# Mutating a minibinder against TsaE

The target was the tRNA threonylcarbamoyladenosine biosynthesis protein TsaE from an Alphaproteobacteria bacterium.

Target sequence: MIPAALEQISTNEAETEAFARDFARGGGAADVVCLRGGLGAGKSVFCRALIRCLCGLPDLEVPSPTFTLAQVYEGHPGQRFPIWHFDLYRLTSPEEIYEIGWEEALGQALVLIEWPERLGALLPSRRTDVTLTSVPGQANHRQIRIERHE

Starting binder sequence: MNPDDPSNVPAIPVDEDDEDLSEDVRDVVRQVLAIPPEDYLVAVIIKLNGRYQRGHQFDLKPPSSSSPRRYIIFESDDGRLYLLIDPDEARR

Computed backbone of the complex, before any changes:
Amino acid sequence: MIPAALEQISTNEAETEAFARDFARGGGAADVVCLRGGLGAGKSVFCRALIRCLCGLPDLEVPSPTFTLAQVYEGHPGQRFPIWHFDLYRLTSPEEIYEIGWEEALGQALVLIEWPERLGALLPSRRTDVTLTSVPGQANHRQIRIERHE
Amino acid sequence: MNPDDPSNVPAIPVDEDDEDLSEDVRDVVRQVLAIPPEDYLVAVIIKLNGRYQRGHQFDLKPPSSSSPRRYIIFESDDGRLYLLIDPDEARR
């Protein structure tokens, strides 16, 4: 059972990856996961490990969605449900998300969202927030906070 | 040029015999054409010329580069394949 809020410290990328893999085992289809944290806080490390684990492909190239609006992972051996990874930095209005597969993803896929603030009122109330922040004085350490909203 | 506007990114028709394409582009086209569809691991959605396109993303090494670069292949409404080069990668 995962509590409504969970915090722990990761001391390096390998520990962040291990946390992401453990999170993956507790997650499922229809989950909405919002990724929060500053630049360089480890969001890409977390996302890459999570996607690799859920796809069953430990060497999968998982590029950061910088130019693309959505990246979709489905149909891989061992994969139990689709994964939709949205980067909403370039979203021009919240309604644009309907043009890039929002309704197709909701309820059927694990949905990962970077820049969830861009959704405004469309942000699902039922979601999990994963926040990664740097630990002052500890360059490789990250505070990872998981908050579930039901 | 607004690098944050995907509609400004040029799309190149996929034609490995096109003499106007650079050697890097022709080689990348050959690499994509050699990949079986079951190895298309990353599907993407992009916005191009006011339209949303579905395609696939690949990290491939062109002959002139020592490291992989990001490419997107998509089929437009006319049924032709197009190659999209990441705008930041095109400057290198």

All structures and binding effects described here were predicted by computation, and none was measured.

1. With V44->H, the modelled interface improved. In the binder's second strand, valine had touched only target T68. The larger, polar histidine hydrogen-bonded to T68 and also reached target P65 and Q71, which probably explained the gain. Binder D59 also no longer sat near the like charge of target E61. This mutant became the parent sequence.

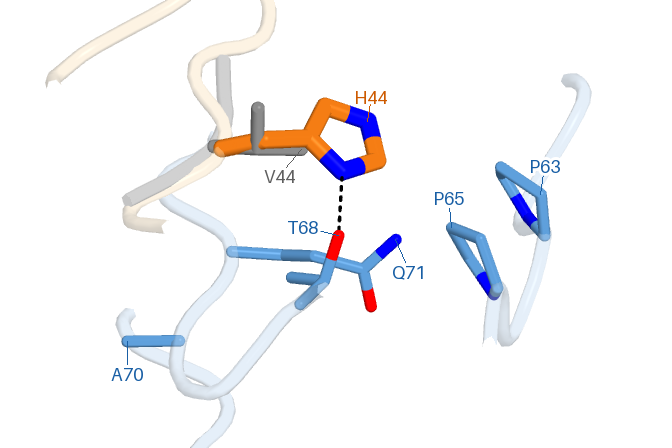
V44->H with target P65, T68 and Q71; the old side chain is gray, the new one orange and target residues blue. Only one of the repeated predictions is pictured each time, with dashes for its possible hydrogen bonds; only those that persist from model to model count as bonds in the text.

2. N2->W, R54->E and I85->F together made the modelled interface deteriorate sharply, leaving no reliable binding pose. Binder loop residues N2 and I85 had made no lasting contact, but R54, in the third strand, had formed a salt bridge with target E104. Reversing that charge plausibly turned attraction into repulsion, although it was not tested alone.

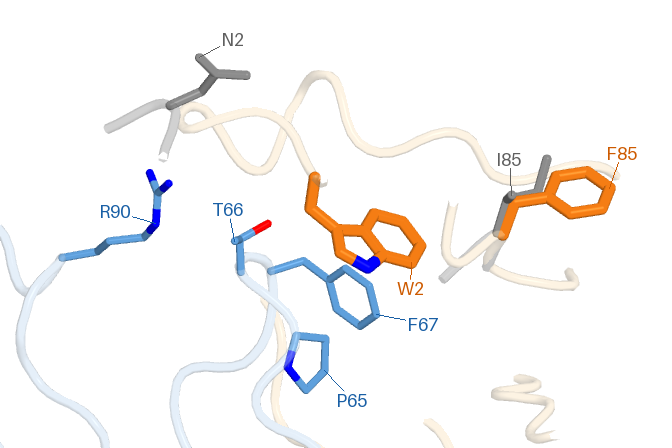
N2->W and I85->F, laid onto the parent's pose, with target P65, T66, F67 and R90.

3. I72->T caused a large deterioration, and the binder could no longer be placed with confidence. The fourth-strand isoleucine had rested against F67 in a target loop. Threonine, smaller and polar, was probably a poor partner for that aromatic ring.

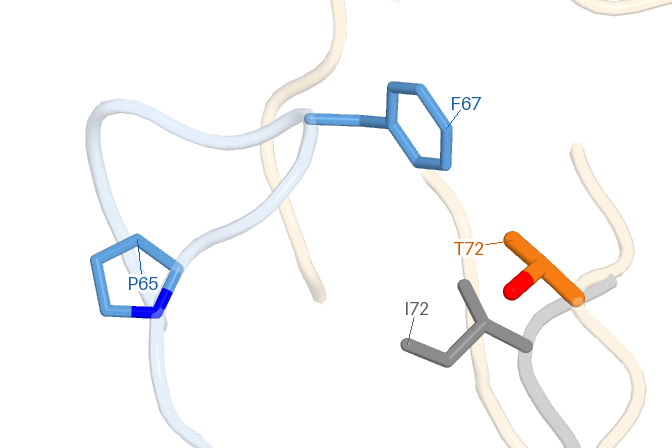
I72->T with target P65 and F67.

4. The next mutant combined N2->W, V42->M and R54->D, and its modelled interface deteriorated greatly. No dependable pose emerged. Binder loop residue V42 had leaned on target Y73, where methionine may have fitted badly. Position 54 again offered an acid to target E104, another likely contributor.

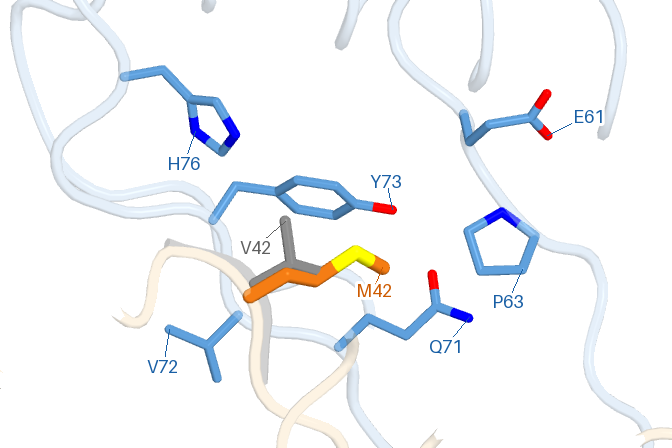
V42->M with target Q71, V72, Y73 and H76.

5. Under Y40->A, A43->S and I46->K, the modelled interface deteriorated severely, and the pose became uncertain. Binder Y40 had only grazed target E74, while A43 had paired its backbone with target V72. Binder I46, in the second strand, had covered target F67 and T68, so placing a charge there was a plausible cause.

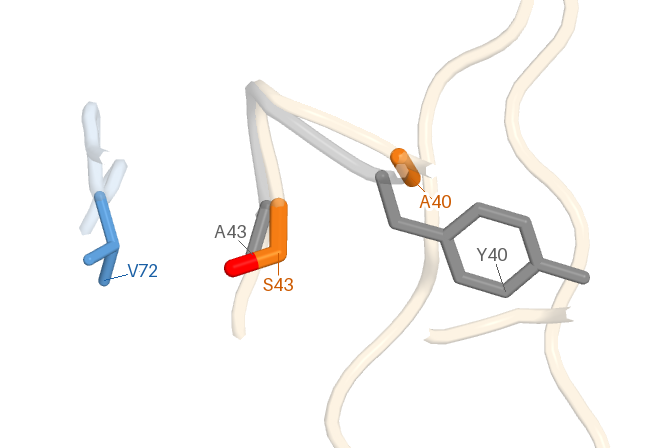
A43->S and Y40->A with target V72.

6. V9->A, A43->M and I46->E brought a steep deterioration in the model. Binder M43 kept alanine's contacts with target V72, and E46 even added a hydrogen bond to target T68. However, binder positions 9, 72 and 84 all lost contact with target F67, and H44 left target P65. The new bond apparently could not repay the loss of hydrophobic packing.

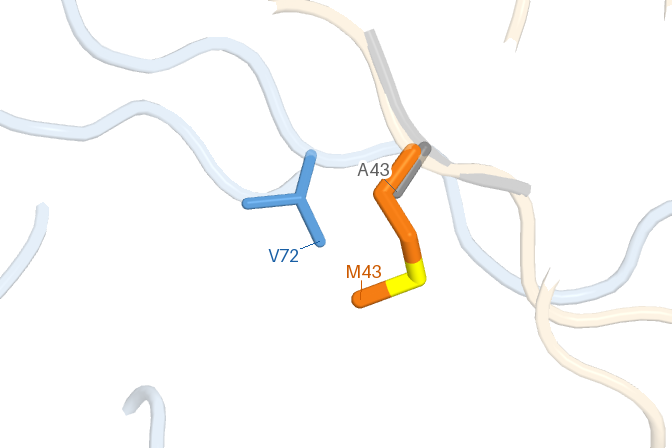
A43->M with target V72.

7. After A43->P, the modelled interface deteriorated drastically, with no trustworthy pose remaining. Alanine had helped join the binder's second strand to the target's strand through backbone hydrogen bonding with V72. Proline lacks an amide hydrogen and restricts the backbone, so it probably broke this pairing.

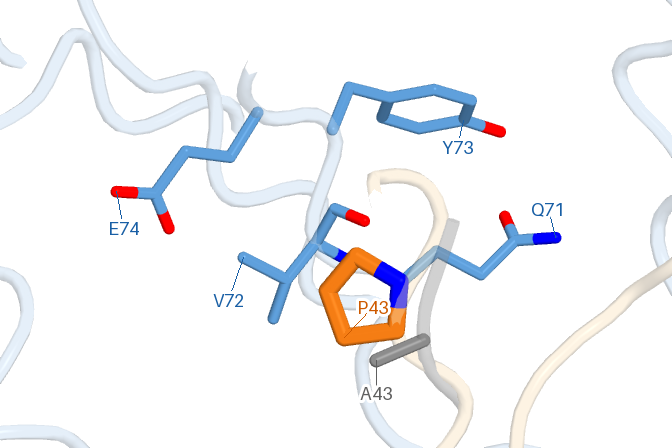
A43->P, laid onto the parent's pose, with target Q71, V72, Y73 and E74.

8. When R54->Y, R70->L and I85->Y were combined, the modelled interface deteriorated. Binder position 54 traded its salt bridge with target E104 for a faint touch on W84. In the binder's loops, position 70 lost target P63, and Y85 merely brushed target F67. The pose shifted, rearranging contacts at binder positions 41 to 43. The tyrosines seemed to offer little for what was lost.

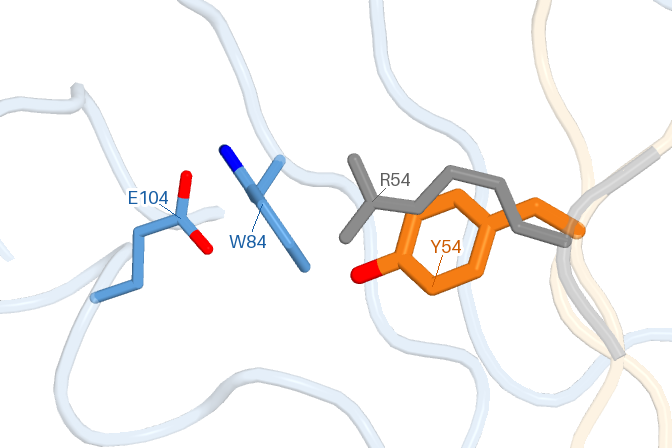
R54->Y with target W84 and E104.

9. M1->V, N2->S and I46->L led the modelled interface to deteriorate. The binder's first two residues held no steady contact before or after. Leucine only skimmed target F67, T68 and L69, whereas isoleucine had packed against F67 and T68, and binder H44 swapped target P65 for P63. This suggested that shape mattered at position 46, where isoleucine's branching near the backbone also suits a strand.

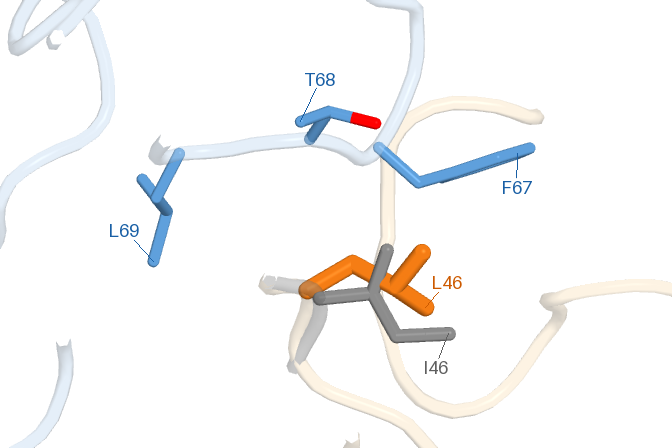
I46->L with target F67, T68 and L69.

10. I45->S produced a large deterioration and left the model without a convincing pose. This second-strand isoleucine had bonded through its backbone to target L69 and A70, while its side chain lay against A70, W84 and I100. Serine was probably too small and polar to cover that hydrophobic patch.

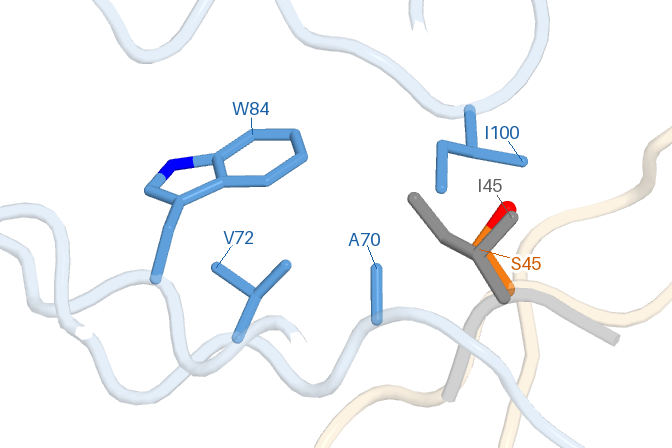
I45->S with target A70, W84 and I100.

11. With A43->I and I45->Y, the modelled interface deteriorated heavily, and the binder's placement was unresolved. Both positions had paired with the target's strand. A rigid tyrosine ring may have crowded target W84 and I100, though isoleucine beside target V72 could also have contributed.

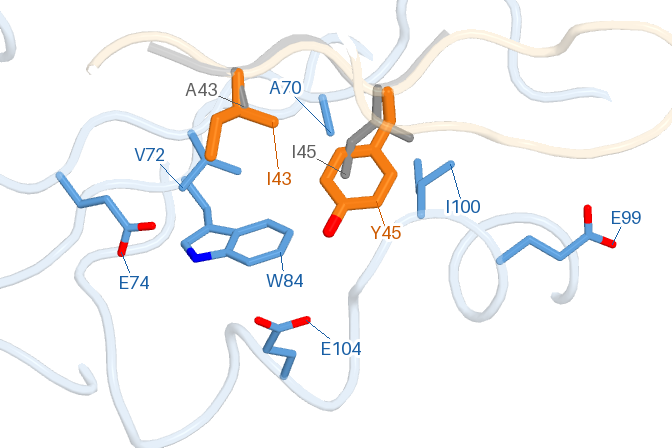
I45->Y and A43->I with target A70, V72, W84 and I100.

12. I45->R and P68->D improved the modelled interface. Arginine kept the backbone bonds and the packing against target A70, W84 and I100, and added a salt bridge with target E104. Its long hydrocarbon stem apparently stood in for isoleucine. Binder loop position 68 made no steady contact in either form. The pose shifted, bringing binder P6 onto target T92 and S7 onto L69, but also putting binder D5 near acidic target E96 and removing some contacts at binder L41 and A43. Both mutations entered the parent sequence.

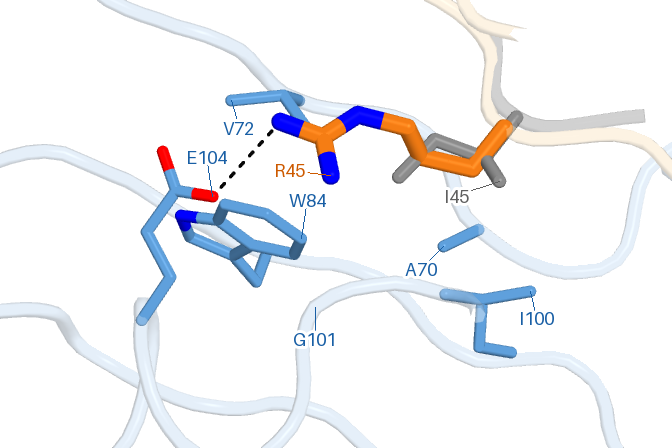
I45->R with target A70, W84, I100 and E104.

13. Following R45->A and P87->R, the modelled interface deteriorated sharply. Alanine retained backbone bonding to target A70 but lost the bond to L69, the hydrophobic packing and the salt bridge. Position 87, in the binder's second helix, also let go of target F67. Either mutation could have been costly, and the result fitted a need for a substantial side chain at position 45.

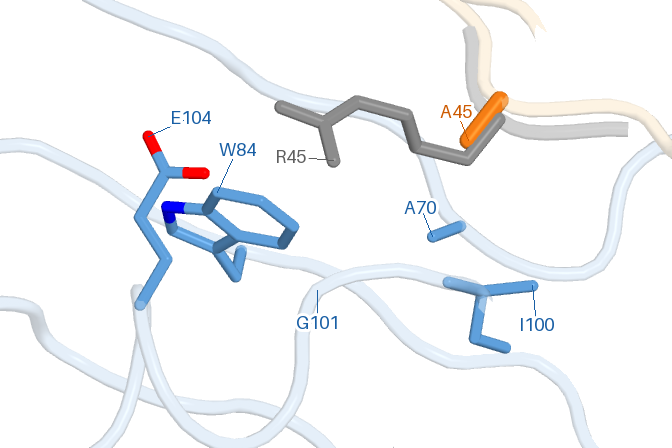
R45->A with target A70, W84, I100 and E104.

14. A43->K, R45->I and Q57->I came together, and the modelled interface improved. Binder K43 preserved the backbone pairing with target V72, and the restored I45 covered its hydrophobic patch without the salt bridge. Third-strand position 57 exchanged a hydrogen bond to target T68 for packing against F67. Binder P6, H44 and Y52 gained contacts with target R90, P65 and L69, respectively, and binder D5 no longer sat close to target E96. Better coverage of F67 may have helped, but no mutation was isolated. This became the parent sequence.

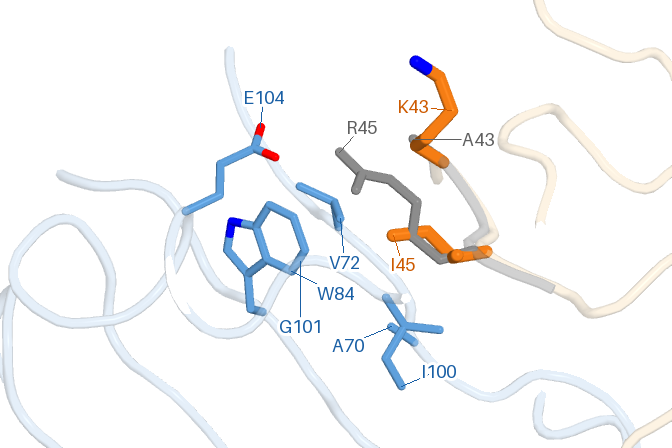
R45->I and A43->K with target V72, W84, I100 and E104.

15. S7->A left the modelled interface essentially unchanged. This binder loop residue still touched target L69, but lost its contact with R90 and its hydrogen bond to E96. Target E96 also lost packing from binder Y52 and again lay near binder D5. The serine's bond therefore seemed dispensable, though the parent sequence was retained.

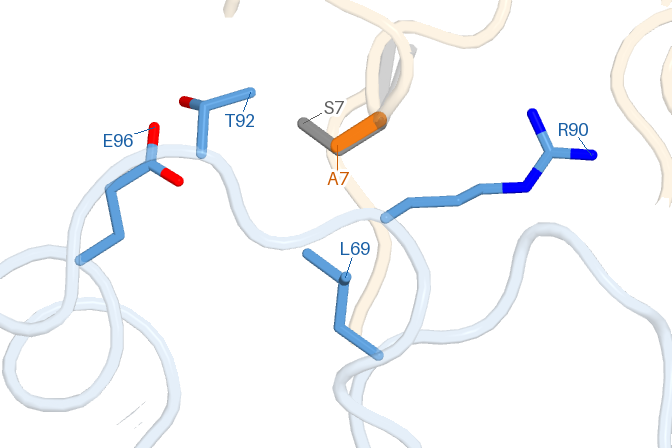
S7->A with target L69, R90, T92 and E96.

16. With K43->R, the modelled interface held about steady. Arginine kept the backbone pairing with target V72 and added a salt bridge to target E74, while binder S7 lost its hydrogen bond to target E96. These changes may have cancelled, or each may have mattered little. The mutation was not carried forward.

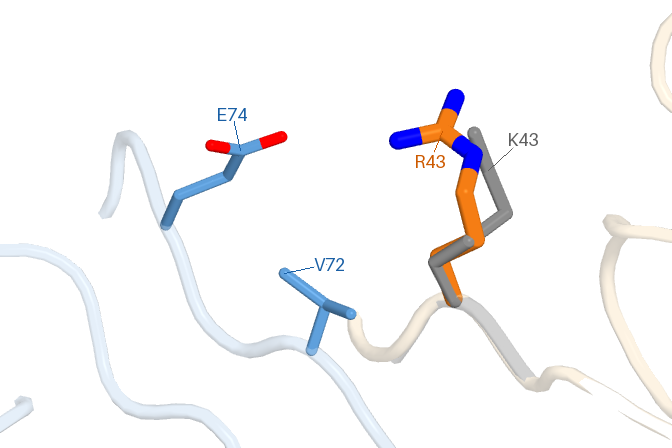
K43->R with target V72 and E74.

The best design was mutant 14, whose modelled interface was confidently placed and greatly improved over the start. It carried A43->K, V44->H, Q57->I and P68->D, with position 45 back at isoleucine.

Final binder sequence: MNPDDPSNVPAIPVDEDDEDLSEDVRDVVRQVLAIPPEDYLVKHIIKLNGRYQRGHIFDLKPPSSSSDRRYIIFESDDGRLYLLIDPDEARR

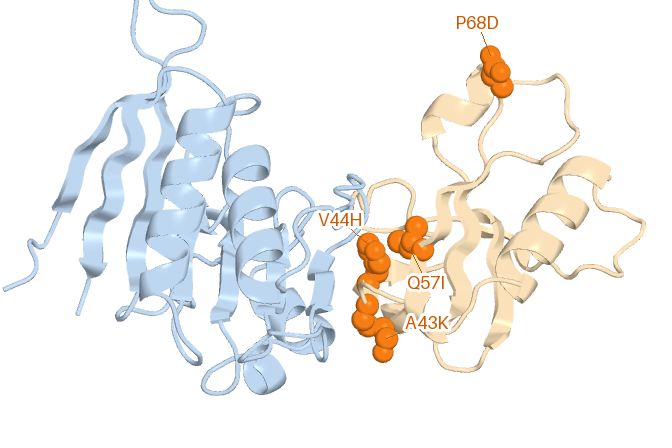
The final complex, with the target pale blue, the binder pale orange and side chains that differ from the start as orange spheres.

Overall, the predictions favored a binder strand whose backbone at positions 43 and 45 paired with target V72, A70 and L69. Position 43 accepted alanine, lysine or arginine, while position 44 did better with histidine, which hydrogen-bonded to target T68, than with valine. Position 45 called for substantial aliphatic surface, from isoleucine or arginine, against target A70, W84 and I100.

Around target F67 and T68, the predictions favored hydrophobic binder residues: V9, I46, I57, I72 and L84. Binder R54 supplied a positive charge opposite target E104. Binder L41, against target L60 and H76, and Y52, against target L69, E96, E99 and I100, also contributed contacts but were never varied.

The clearest changes to avoid in these models were proline at binder position 43 and small polar residues at 45 or 72. Acids at 54 and charged residues or leucine at 46 also appeared unfavorable, although they were tested only alongside other mutations.